The binder covered a largely helical surface of the KilA-N domain-containing protein from Escherichia coli, where aromatic side chains lay among charged ones, and extended onto the target's N-terminal segment.

Target sequence: MKSLTLFNQPIRIGEDGMICLTDMWKASGKSESESPYHYLRNKQTKEFLAELEKNHESVVFTERGVHGGTYGGKVVAYDYAALFKPRVK

Starting binder: QESAIEVAIKIVERALEEFEAKAEEGGNGDNNEDDNLFARIIKVFVEEVVVRAEEADDGKSEREWKELQKMREPIRKIFIRVLKRRKRRKKQ

Predicted starting complex, target first:
């Protein structure tokens, strides 16, 4: 069974290797400032994604329905994960 | 006091090196295996930051997170540089 687990919660990985950022967000605590929506609206993020696409990397894809969510390539998932704020105890 | 920039760069570079080393040793069965290994590297990176926050001084975790945010652009440049190198080697 091949899957990503973050904070003991499963993260969907599509057939093309795209990683579900929505699941990562849910696992991180669903902070509004850390949502995929806010991440993708950031100007510096858009510039980064454009560079990735120019270099033939998969960037983002949004899917509707039961498996709905925002998916990102491996590099995008790395970059997105670095946004997460440490949990407070 | 070591900056979070140096720590994050070391973690990313080491994870990428280990990922490439394991793939080269012939443990690669298919693309799904590589994707799962890459996902494990993401897990280690993120949880390492969280574990440090939970084990150490509360103020330390917030400082490390703030330093990591300053590193987002430098790390992005590292990824682009690596991708450009792979693209050029494949083209040649």

The binder's second helix ran across target Phe7, Lys74 and Tyr78, while its third met target Phe48, Val75 and Asp79. All structures and outcomes here were computed, with nothing measured at the bench.

## Design 1: L83A/K84R

In the binder's third helix, Leu83 rested against target Glu57, and Lys84 grazed target Glu51 and Asn55. The pair of replacements ranked far better and became the working design. Ala83 kept the Glu57 contact, while Arg84 formed a salt bridge with Glu51. Either that charge pairing or less hydrophobic bulk beside an acid could have helped.

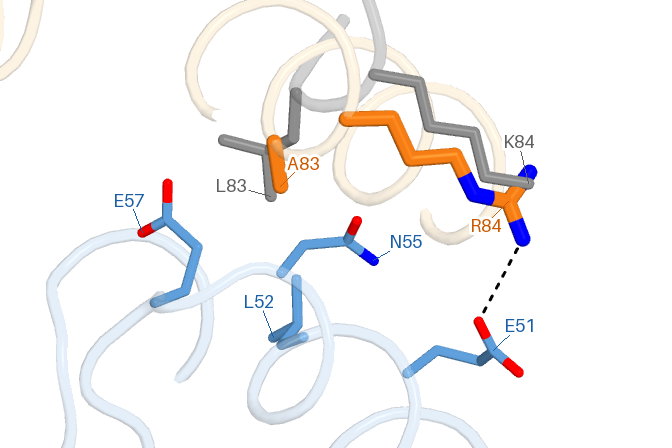
L83A/K84R beside target Glu51, Asn55 and Glu57, with old side chains gray, new ones orange and target residues blue. The close-ups each come from a single predicted structure, whose polar contacts are dashed; the discussion ignores those that don't recur across predictions.

## Design 2: E47Y/I75S

Binder Glu47, in the second helix, hydrogen-bonded to the backbone of target Phe7; Ile75, in the third, brushed target Tyr78. This design underperformed in silico. Tyr47 still lay against Phe7 but lacked the hydrogen bond, a plausible cost, although Ser75 may also have weakened its helix.

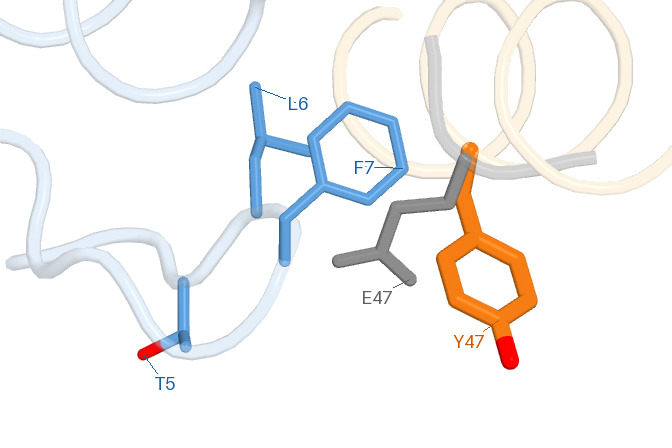
E47Y beside target Thr5, Leu6 and Phe7.

## Design 3: D35Q/D57F

The binder's second-helix Asp35 made a salt bridge with target Lys74 and a hydrogen bond to the target's Met1 backbone; its loop residue Asp57 had no lasting partner. Computed binding went down. The pose shifted, with Gln35 disengaged and Phe57 against target Phe7, Pro86 and Arg87. The new packing apparently could not repay the lost polar contacts.

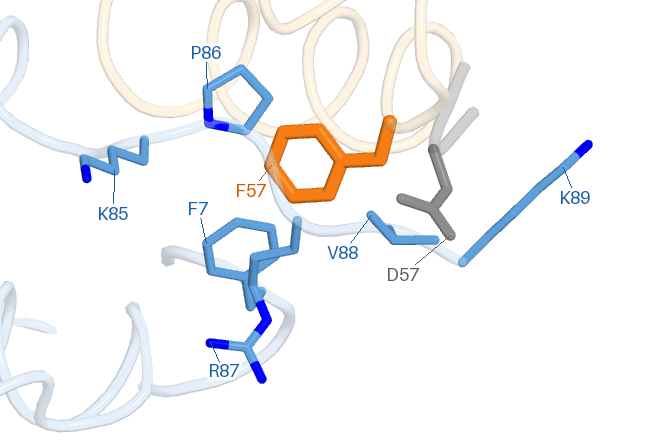
D57F near target Phe7, Pro86 and Arg87, with the old binder superposed on the new pose.

## Design 4: D35L/R76L

Binder Asp35 held target Met1 and Lys74, while third-helix Arg76 paired with target Asp79 and hydrogen-bonded to target Gln44 and Thr45. With leucine at both positions, the design ranked far lower. It could not be placed reliably, perhaps because leucine supplies neither charge nor side-chain hydrogen bonds.

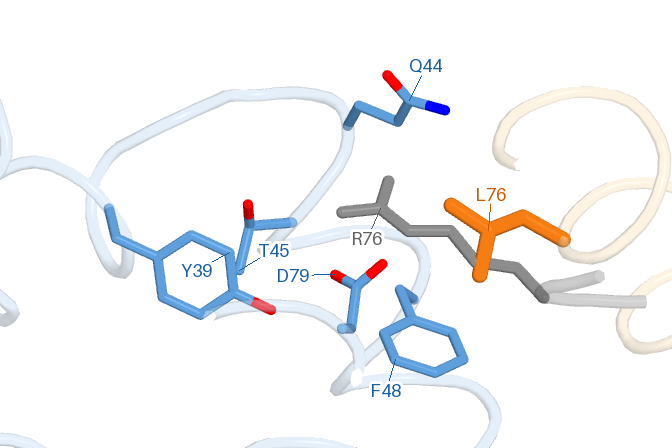
R76L with target Gln44, Thr45 and Asp79.

## Design 5: R76Y/F79Y

One turn from Arg76 and its polar network, binder Phe79 nestled among target Phe48, Val75 and Tyr78. Two tyrosines were predicted to destabilize the complex severely. No dependable pose emerged, so losing the salt bridge and burying a hydroxyl remained only candidate explanations.

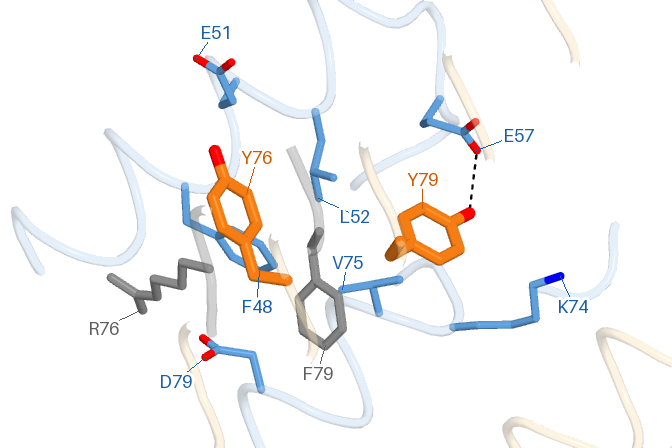
R76Y/F79Y with target Phe48, Val75 and Asp79.

## Design 6: F38L

Phe38, on the binder's second helix, lay across target Lys74, Val75 and Tyr78. This single replacement ranked worse. Leu38 retained the first two partners but lost Tyr78, suggesting that the broad ring was needed to span the patch.

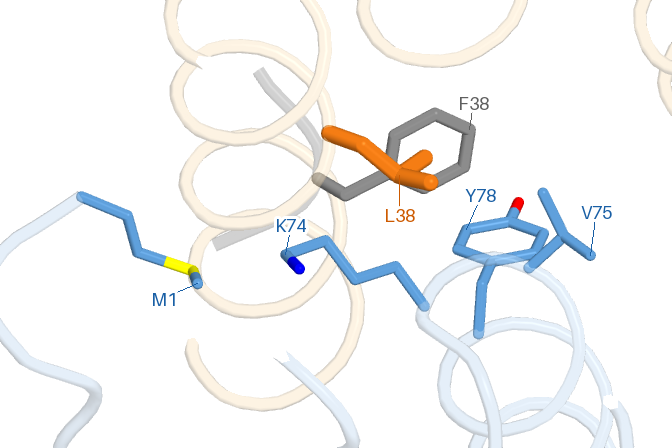
F38L beside target Lys74, Val75 and Tyr78.

## Design 7: I80A/R86H

Along the binder's third helix, Ile80 contacted target Phe48 and Glu51, and Arg86 only skimmed target Glu57. Computed binding fell sharply, and the binder's placement became uncertain. Alanine probably left a gap against Phe48, though His86 could have contributed.

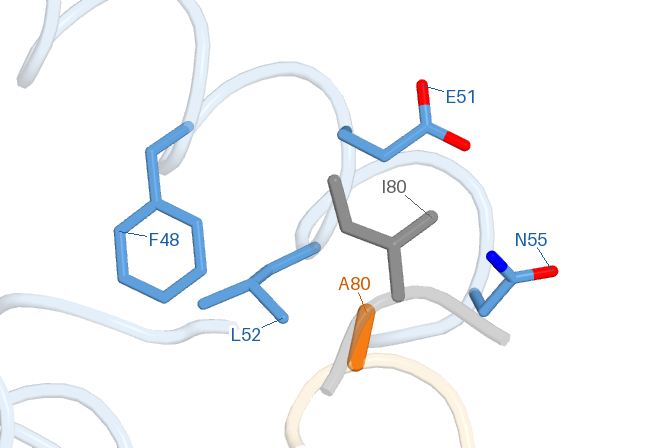
I80A with target Phe48, Glu51 and Leu52.

## Design 8: V50L

Binder Val50, in the second helix, scarcely reached target Lys30. Leucine outperformed it in silico and joined the working design. Leu50 settled against target Phe84, Lys85 and Pro86, its extra length apparently reaching nonpolar surface that valine missed.

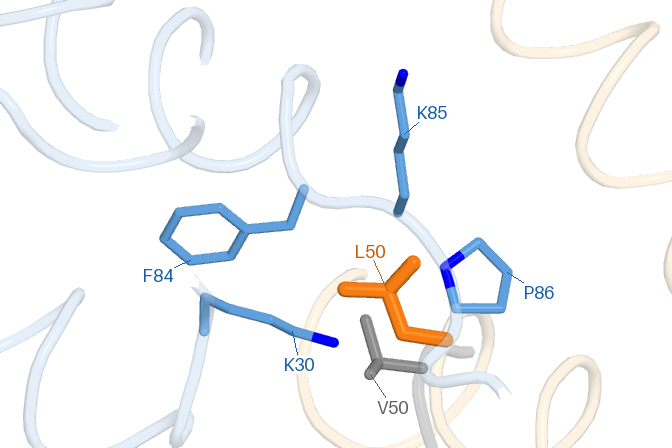
V50L among target Lys30, Phe84, Lys85 and Pro86.

## Design 9: I80N/A83G

Binder Ile80 leaned on target Phe48 and Glu51, and Ala83 on target Glu57. The design ranked far worse, with no trustworthy arrangement of the chains. Asparagine would bring a polar group to an aromatic contact, and glycine tends to loosen helices; either might have been responsible.

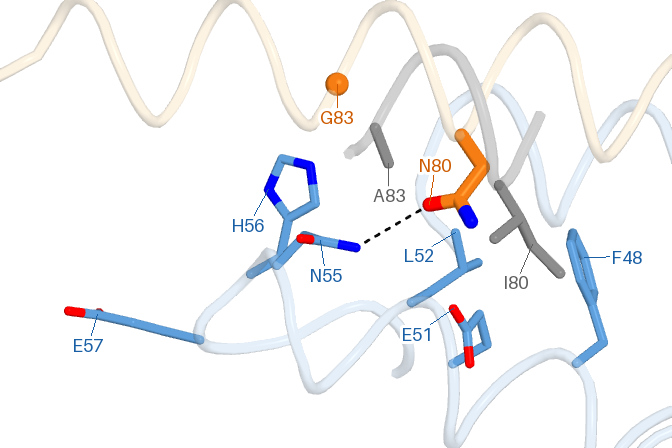
I80N/A83G with target Phe48, Glu51 and Glu57.

## Design 10: L50H/R76E

Binder Leu50 sat against the target's Phe84 loop, and Arg76 bridged to target Asp79. These replacements were predicted to destabilize the complex greatly, leaving its geometry unresolved. Glutamate would likely repel Asp79, while the more polar histidine might suit the loop poorly.

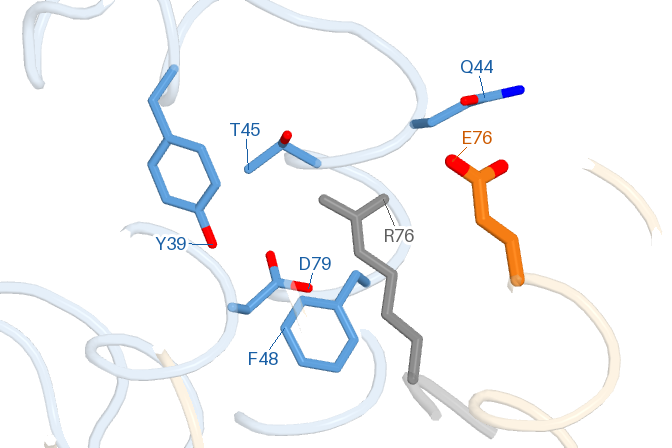
R76E near target Thr45 and Asp79, with the variant superposed on the earlier pose.

## Design 11: N31W/D34Q

Early in the binder's second helix, Asn31 lightly touched target Lys74, and Asp34 packed against it. The design underperformed badly in silico. Both new side chains contacted Lys74, but binder Asp35 and Ala39 lost target Met1. Removing an acid near the lysine, or crowding this corner with tryptophan, may explain the drop.

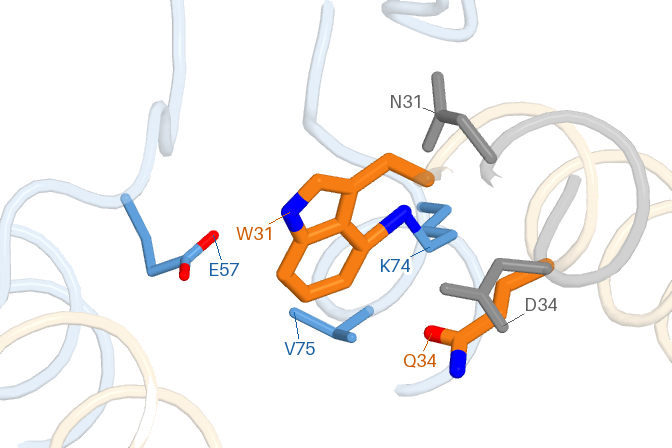
N31W/D34Q near target Glu57, Lys74 and Val75.

## Design 12: D35G/F79Y

Binder Asp35 linked target Met1 and Lys74, while Phe79 occupied the target's Phe48, Val75 and Tyr78 cluster. Computed binding went down steeply. Tyr79 kept those neighbors, whereas Gly35 gave up both the salt bridge and the hydrogen bond. That pointed toward glycine without clearing the added hydroxyl.

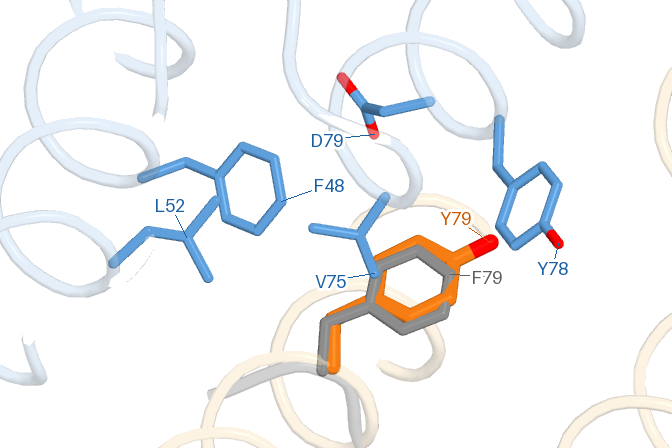
F79Y among target Phe48, Val75 and Tyr78.

## Design 13: E73N/F79W

In the binder's third helix, Glu73 made glancing contact with target Gln44, and Phe79 filled the same hydrophobic cluster. This pair ranked much lower. Both new residues kept their predecessors' partners, yet binder Asp34 lost target Lys74 and Asp35 lost target Met1. The local contacts offered no explanation, though the larger ring may have nudged the neighboring helix.

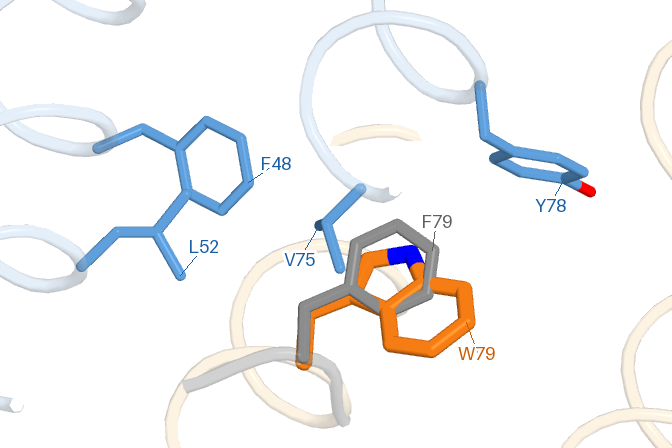
F79W among target Phe48, Val75 and Tyr78.

## Design 14: N31E/W65F

Binder Asn31 hovered by target Lys74; third-helix Trp65 covered target Phe84 through Pro86 and hydrogen-bonded to the Phe84 backbone. The combination ranked higher and became the working design. Phe65 kept only Pro86, and Glu31 remained marginal, but binder Leu16, Ile42 and Arg72 picked up target Tyr78, Leu4 and Ala82, respectively. A smaller ring may have let the helices settle, or Glu31 may have attracted Lys74 from a distance.

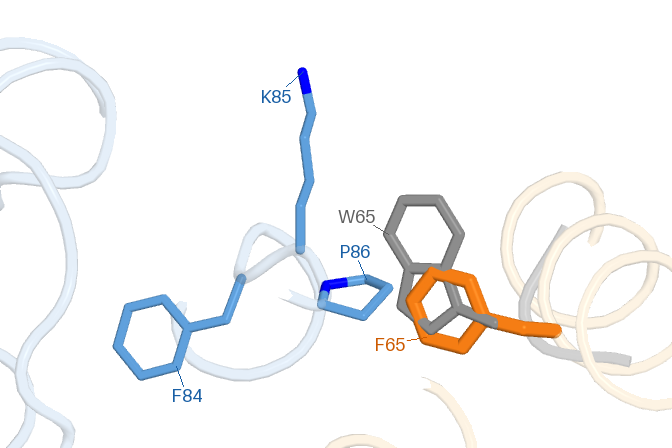
W65F beside target Phe84, Lys85 and Pro86.

## Design 15: F38Q/K87H

Binder Phe38 spanned target Lys74, Val75 and Tyr78, and Lys87, late in the third helix, met target Asn55 and His56. The result ranked far worse. In a shifted pose, His87 retained both partners while Gln38 kept only Val75. As with F38L, losing the ring was the likelier cause.

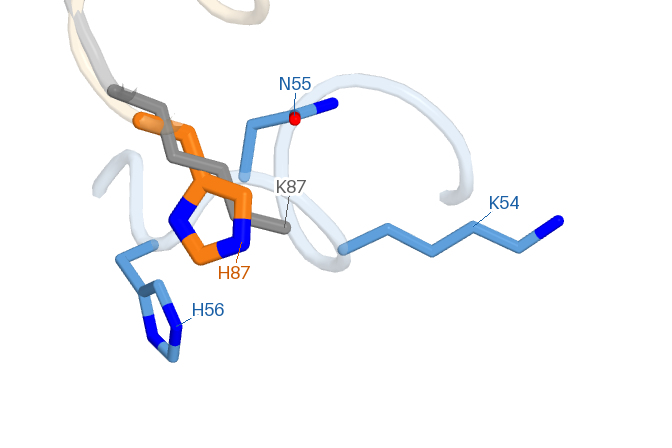
K87H beside target Lys54, Asn55 and His56.

## Design 16: D35L/I80F

Binder Asp35 engaged target Met1 and Lys74, and Ile80 adjoined target Phe48 and Glu51. Computed binding dropped heavily. Leu35 turned to target Lys2 and Ile13, and Phe80 added target Leu52. The extra packing seemingly could not offset the lost polar bonds, and the ring itself may have fitted poorly.

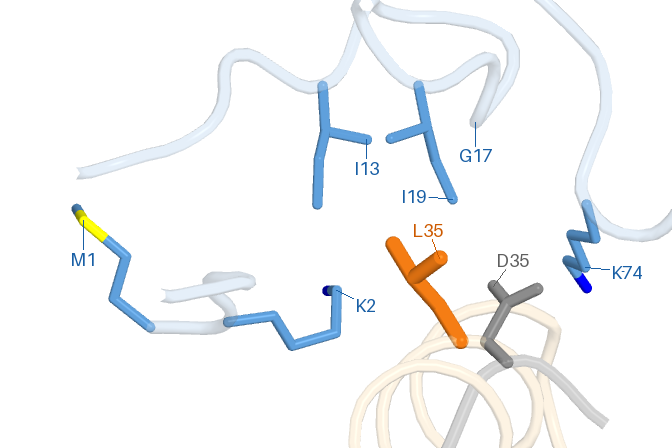
D35L near target Met1, Lys2, Ile13 and Lys74.

## Design 17: D57P/I80L

Asp57, in the binder's loop, just reached target Lys89, while Ile80 still met target Phe48 and Glu51. The design underperformed by a wide margin in silico. Pro57 found no steady partner and Leu80 added target Leu52, but the contacts gained in design 14 disappeared. Proline may have constrained the loop, or leucine's different branching altered the fit.

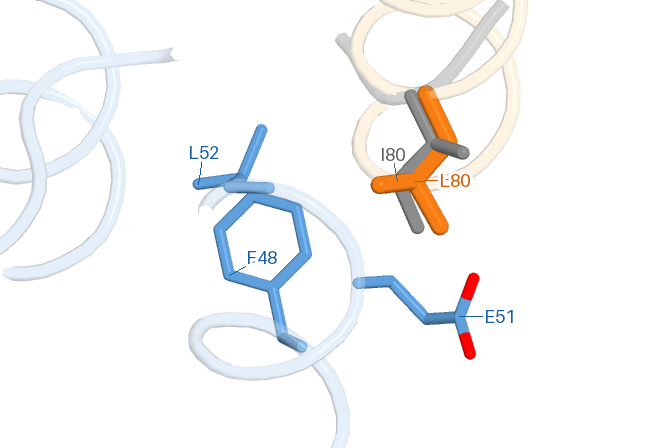
I80L beside target Phe48, Glu51 and Leu52.

## What the target wanted

Design 14 was the best overall, carrying N31E/V50L/W65F/L83A/K84R and ranking far better than the start, with a confidently predicted interface.

Final binder: QESAIEVAIKIVERALEEFEAKAEEGGNGDENEDDNLFARIIKVFVEEVLVRAEEADDGKSEREFKELQKMREPIRKIFIRVARRRKRRKKQ

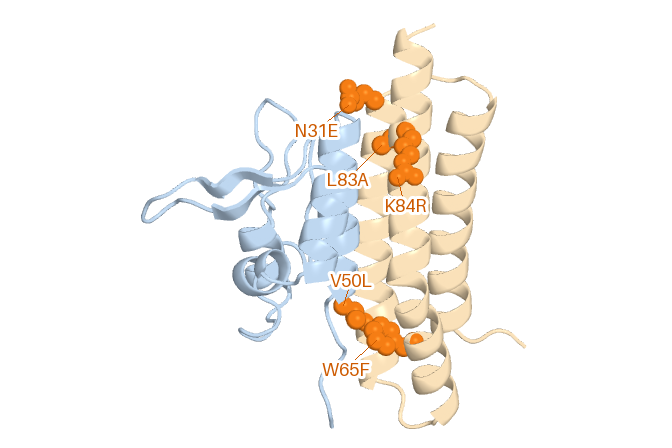
The final complex, with the target pale blue, the binder pale orange and side chains that differ from the start as orange spheres.

The predictions favored a hydrophobic center on the binder: phenylalanines at 38 and 79 against target Val75 and Tyr78, and isoleucine at 80 against target Phe48. Farther along, they preferred leucine at 50 against the target's Phe84 loop. Only positions 38 and 50 were tested alone, so the other preferences were inferred from pairs.

Around that center, the predictions favored complementary charges: binder Asp35 for target Lys74, with acids nearby at 31 and 34, Arg76 for target Asp79, and Arg84 for target Glu51. The smaller Phe65 and Ala83 also accompanied gains.

The replacements to avoid were those that removed the charge from binder Asp35 or Arg76, took away the Phe38 ring, or altered the size, shape or polarity of Phe79 or Ile80. Designs carrying them ranked lower even when they gained contacts elsewhere.